The target was a polymerase nucleotidyl transferase domain-containing protein from unclassified Elusimicrobiota.

Target sequence: MIDQEIVNRTIPILKSYGVARASIFGSFVRGEQTPKSDIDLLIQPPLGMTLFGLGGLCSDLEDALHRPVDLVQYDFIKPSLRKTIMNEKIDIL

Starting nanobody (VHH), numbered sequentially along the chain: QVQLVESGGGLVQAGGSLRLSCAASGFTFRRYYMGWYRQAPGKEREFVAAIGRSGGFEYYADSVKGRFTISRDNAKNTVYLQMNSLKPEDTAVYYCAVWSRSSLRSGRGPDYWGQGTQVTVSS

All structures and binding changes were computed rather than measured, the changes reflecting how a structure prediction model rated each variant's interface.

Trial 1 introduced R105N into the binder's CDR3, and the model judged the variant less likely to bind than the starting design, which remained the incumbent. R105 had rested against target S59 and formed salt bridges with D60 and D63 on the same helix. With asparagine, no reliable binding arrangement was predicted. A short, neutral side chain probably could not replace the reach and charge of arginine at this acidic patch.

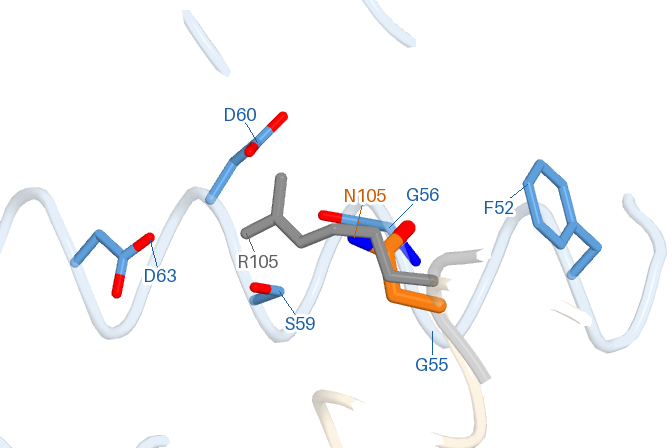
R105N, with the old side chain in gray, the new one in orange and target residues, including S59, D60 and D63, in blue. Dashes in these pictures mark polar contacts in a single prediction; the text counts only contacts that most of the models share.

In trial 2, the CDR3 substitution L104Y made predicted binding far less likely and was discarded. The leucine had packed against target L51, F52 and G55, whereas the tyrosine variant could not be placed with confidence. Glycine leaves a shallow hollow on a helix, and the one at G55 may have accommodated leucine but not a longer, rigid phenol side chain.

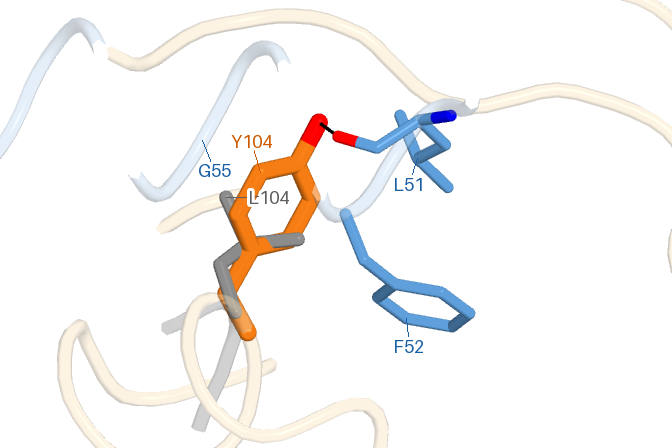
L104Y beside target L51, F52 and G55.

Trial 3 tested G56V in CDR2, which by the model was far less likely to bind than the incumbent. Binder G56 had made a backbone-to-backbone hydrogen bond with target Q73, and the variant had no dependable pose. Glycine permits close approach and backbone angles that β-branched valine disfavors, either of which could have mattered for this pairing.

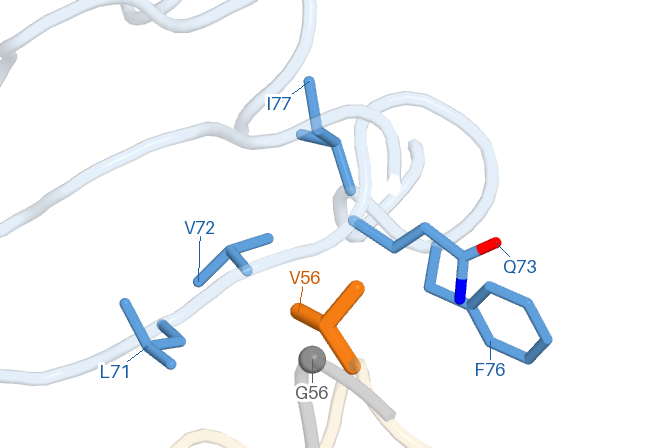
G56V laid onto the earlier design's pose, near target V72, Q73 and F76.

With R30K in CDR1, trial 4 left the modelled likelihood of binding about the same, and the incumbent was kept. R30 had formed a salt bridge with D38 in a target loop, while the lysine made no persistent contact. That bridge appeared to contribute little, perhaps because binder R31 also paired with D38.

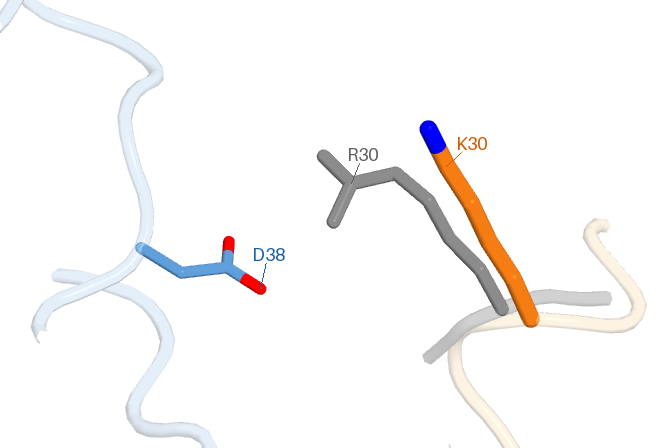
R30K and target D38.

Trial 5 made the CDR2 substitution R53K, and the model found the variant far more likely to bind, so it became the incumbent. Like the arginine, K53 formed a salt bridge with target E62 and a hydrogen bond to the backbone of V69, and it additionally packed against D70. Its compact ammonium group may have fitted between the target's helix and strand better than a broad guanidinium, although the contacts changed little for so large an effect.

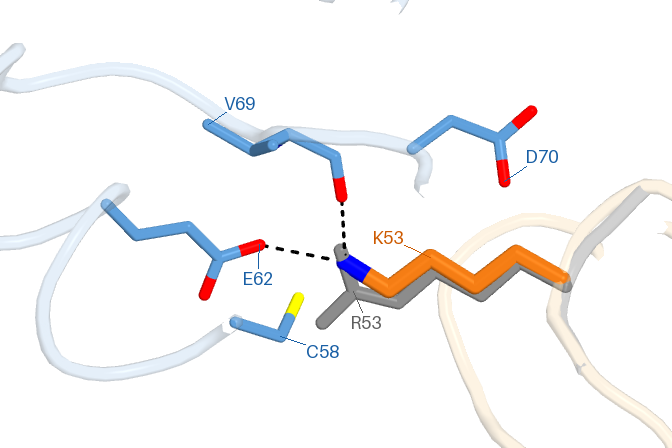
R53K among target C58, E62, V69 and D70.

In trial 6, Y59R in CDR2 made binding more likely by the model and was carried forward with K53. The tyrosine had hydrogen-bonded to the backbone of target T50 and lain against T50, L51 and L54. Arginine retained the L51 contact and formed hydrogen bonds with target Q73 and the M49 backbone. Nearby, binder Y33 shifted from target L54 to G55, and binder F57 gained L51 while losing I43 and P45. Arginine plausibly suited this site because its aliphatic stem could cover leucine while its tip reached polar partners.

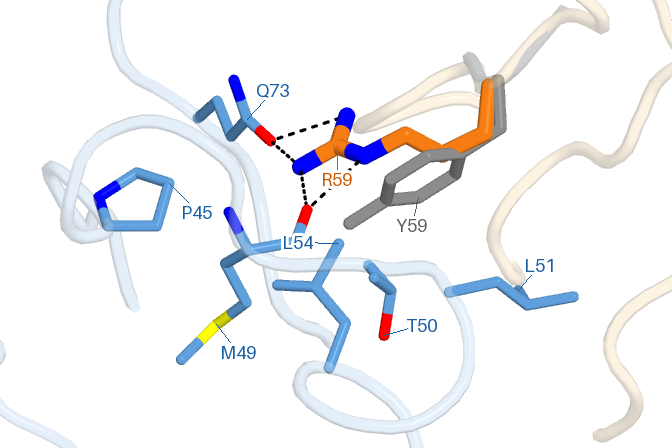
Y59R with target M49, T50, L51, L54 and Q73.

Trial 7 placed R105H in CDR3, and the predicted likelihood of binding fell far below the incumbent's. Histidine still touched target S59 but lost the arginine's hydrogen bond to that residue's backbone and its salt bridges with D60 and D63. Histidine is shorter and mostly uncharged at neutral pH, so the result again suggested that this patch favored a long cation.

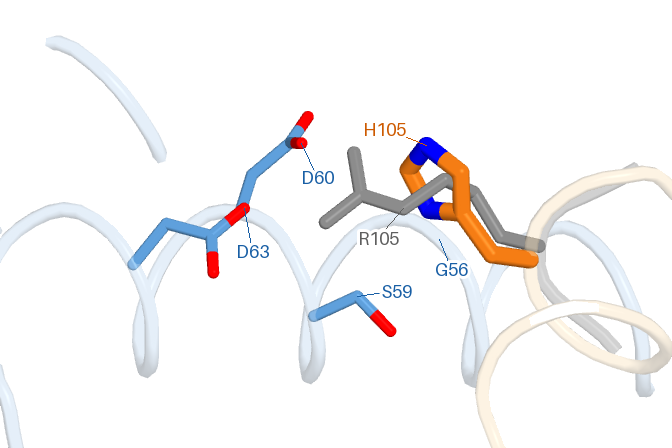
R105H facing target S59, D60 and D63.

The variant in trial 8, carrying W99F in CDR3, was about as likely to bind as the incumbent, according to the model, and was not adopted. Tryptophan had contacted target L51, and phenylalanine contacted both L51 and F52. Either ring seemed adequate for this hydrophobic surface, and the added contact brought no evident benefit.

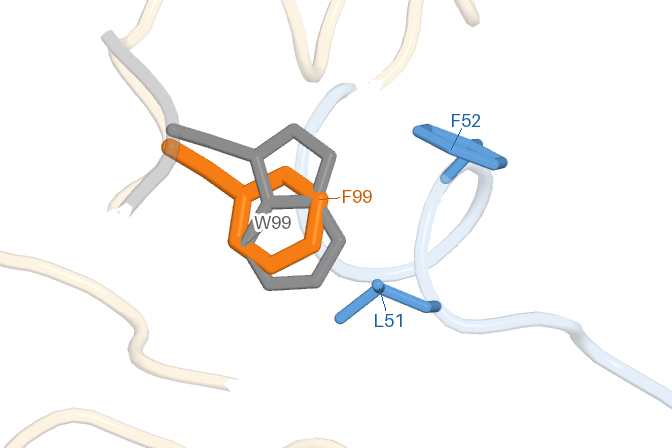
W99F next to target L51 and F52.

Trial 9 examined F57G in CDR2, which the model rated far less likely to bind. In the incumbent, F57 lay across target L51, L54 and Q73, and without it the predicted complex was uncertain. Removing the ring presumably left hydrophobic surface uncovered, and another glycine beside binder G55 and G56 may also have loosened the loop.

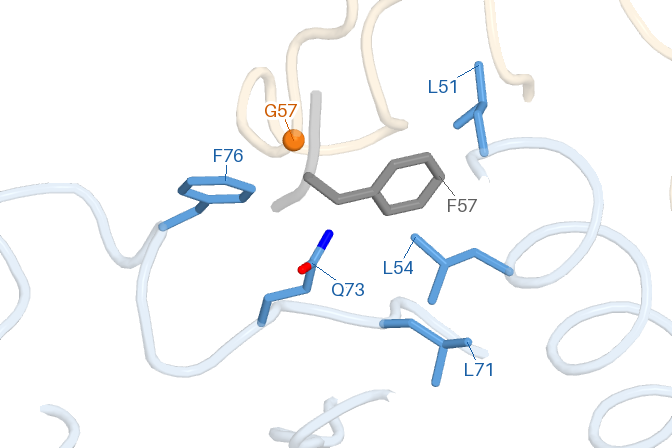
F57G near target L51, L54 and Q73.

Trial 10 tried F57N at the same position, and binding was far less likely by the model, so F57 stayed. No trustworthy pose emerged to replace the one in which the ring met target L51, L54 and Q73. Because asparagine does not add glycine's flexibility, the loss of a large nonpolar side chain was the simpler explanation for both results.

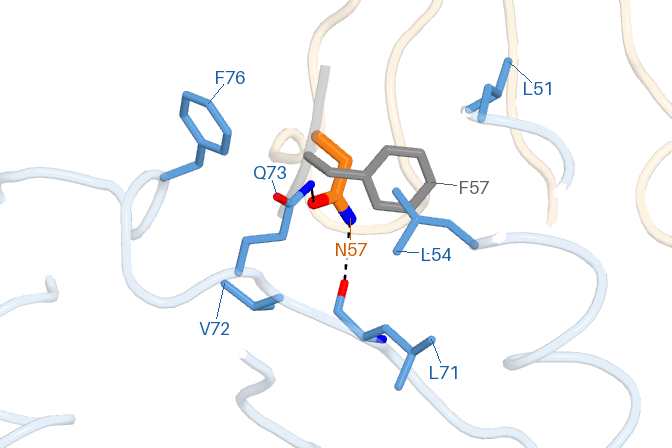
F57N with target L51, L54, L71 and Q73.

For trial 11, R105Y in CDR3 gave a design that the model considered far less likely to bind than the incumbent. Its position on the target was unresolved, in contrast to the arginine's defined contacts with target S59, D60 and D63. Tyrosine offers size and a hydrogen-bond donor but no positive charge, which pointed to charge as the feature missing from asparagine, histidine and tyrosine alike.

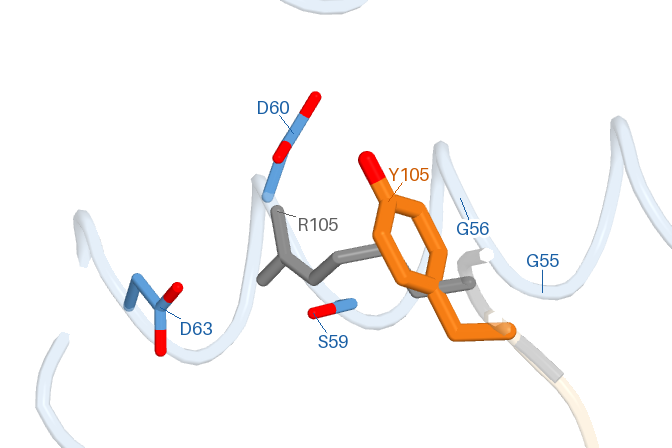
R105Y alongside target S59, D60 and D63.

In trial 12, R59G in CDR2 sharply lowered the modelled likelihood of binding and was rejected. It removed the side chain that had covered target L51 and hydrogen-bonded to Q73 and the M49 backbone, and the model no longer settled on a convincing complex. R59 thus appeared to help anchor CDR2, although added backbone flexibility could also have contributed.

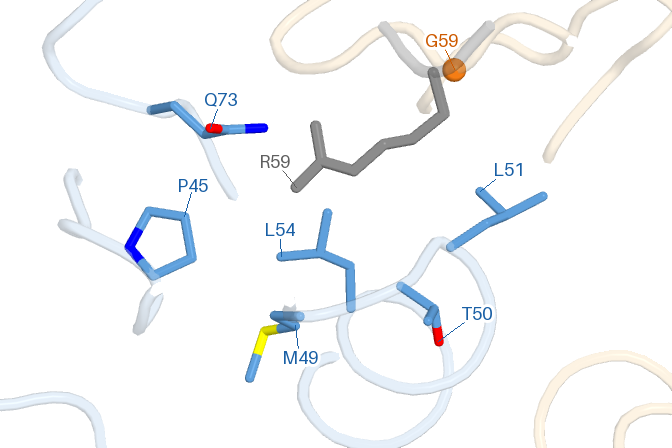
R59G near target M49, L51 and Q73.

Trial 13 applied the CDR2 reversion K53R, which the model found far less likely to bind, so lysine was retained. Both residues formed a salt bridge with target E62 and a hydrogen bond to the V69 backbone, and the contacts therefore did not explain the difference. The preference agreed with trial 5, but K53 no longer packed against target D70 in this incumbent, making that contact an unlikely sole cause.

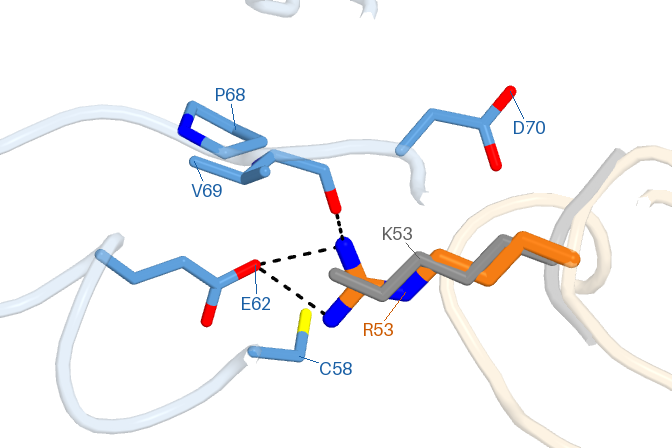
K53R among target E62, P68, V69 and D70.

R59L, in CDR2, was the substitution in trial 14, and it left the design far less likely to bind than the incumbent, by the model. Leucine packed against target L51 and L54 but could not hydrogen-bond to M49 or Q73. Binder F57 exchanged target L51 for I43 and L71, and binder Y33 lost its contact with target G55. Hydrophobic contact alone seemed insufficient at position 59, where arginine's polar tip probably mattered.

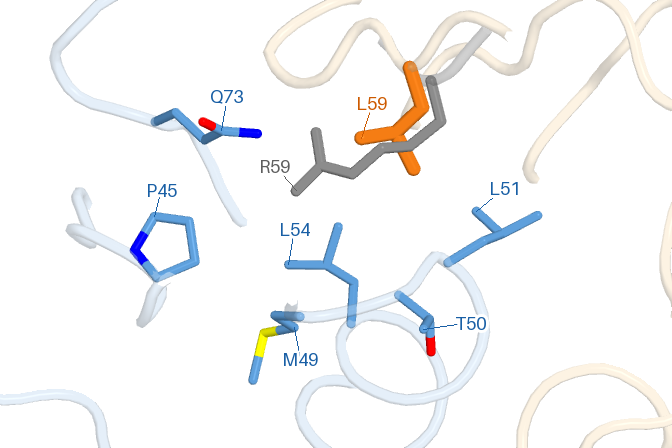
R59L beside target M49, L51, L54 and Q73.

Trial 15 repeated R30K in CDR1, now alongside K53 and R59, and the predicted likelihood of binding was essentially unchanged. As before, the salt bridge with target D38 disappeared and lysine found no stable partner. The incumbent kept R30, although its bridge appeared dispensable in both backgrounds.

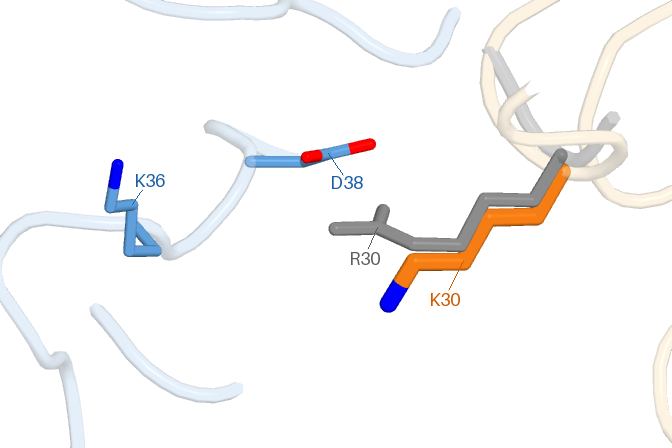
R30K with target K36 and D38.

In trial 16, the CDR2 substitution S54P made binding far less likely according to the model, and the incumbent stood. Binder S54 had hydrogen-bonded to target D70 through both its backbone and its side chain, whereas the proline variant could not be positioned reliably on the target. Proline has neither a backbone NH nor a hydroxyl to offer a carboxylate, so it probably forfeited both bonds, and its ring may also have distorted the loop.

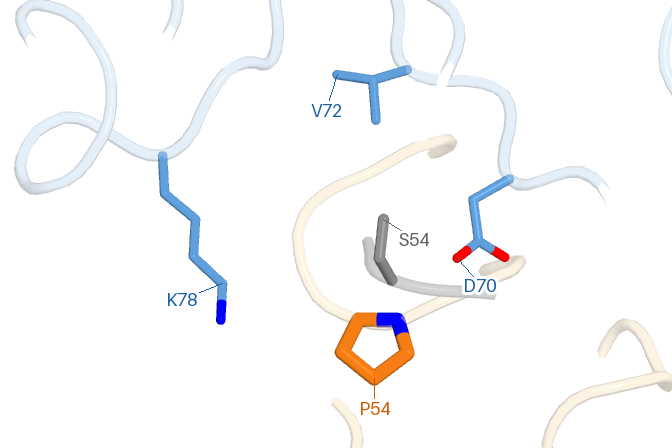
S54P beside target D70, V72 and K78.

Trial 17 introduced Y33I into CDR1, and the variant, more likely to bind by the model, became the incumbent. Tyrosine had packed against target L51 and G55, which isoleucine only grazed. Binder R59 gained contact with target L54, while binder F57 and R101 lost their packing against target L51 and S59, respectively. The smaller side chain may have relieved crowding against the helix, but the contacts gave no clear account of the gain.

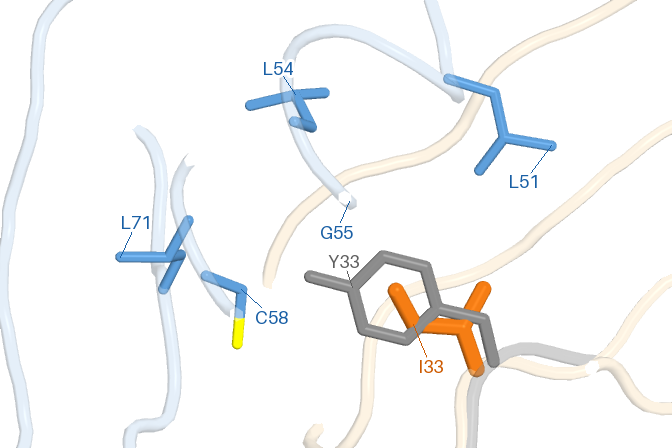
Y33I near target L51, L54, G55 and C58.

The best design overall combined Y33I, R53K and Y59R. By the model it was far more likely to bind than the starting nanobody, and its interface was predicted with confidence.

Final sequence: QVQLVESGGGLVQAGGSLRLSCAASGFTFRRYIMGWYRQAPGKEREFVAAIGKSGGFERYADSVKGRFTISRDNAKNTVYLQMNSLKPEDTAVYYCAVWSRSSLRSGRGPDYWGQGTQVTVSS

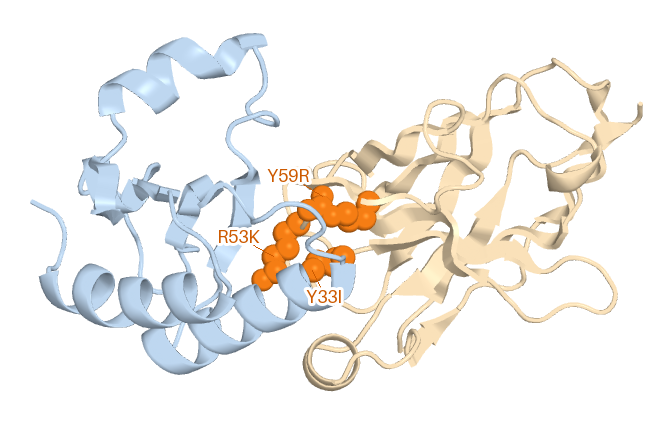
The whole final complex, with the target in pale blue, the binder in pale orange and the side chains that differ from the start as orange spheres.

Taken together, the predictions favored a binder that covered the target's hydrophobic patch at L51, F52 and L54 and supplied positive charge to the acidic residues farther along the helix. For the patch, they favored a large nonpolar ring at binder position 57 and leucine at 104, with tryptophan or phenylalanine acceptable at 99 and isoleucine preferred to tyrosine at 33. Arginine was the best residue tried at binder position 59, combining packing with hydrogen bonds to target M49 and Q73. For the acidic stretch, they favored arginine at binder position 105, facing target D60 and D63, and lysine over arginine at 53, facing E62. Along the target's strand, they favored the binder's small S54 and G56, hydrogen-bonded to D70 and Q73. Binder R31 and R101 also formed salt bridges but were never varied, whereas the bridge from R30 seemed optional.

The changes to avoid in the binder, by these predictions, were neutral residues at 105, tyrosine at 104, small or polar residues at 57, glycine or leucine at 59, and backbone-restricting residues in the CDR2 turn, namely proline at 54 and valine at 56.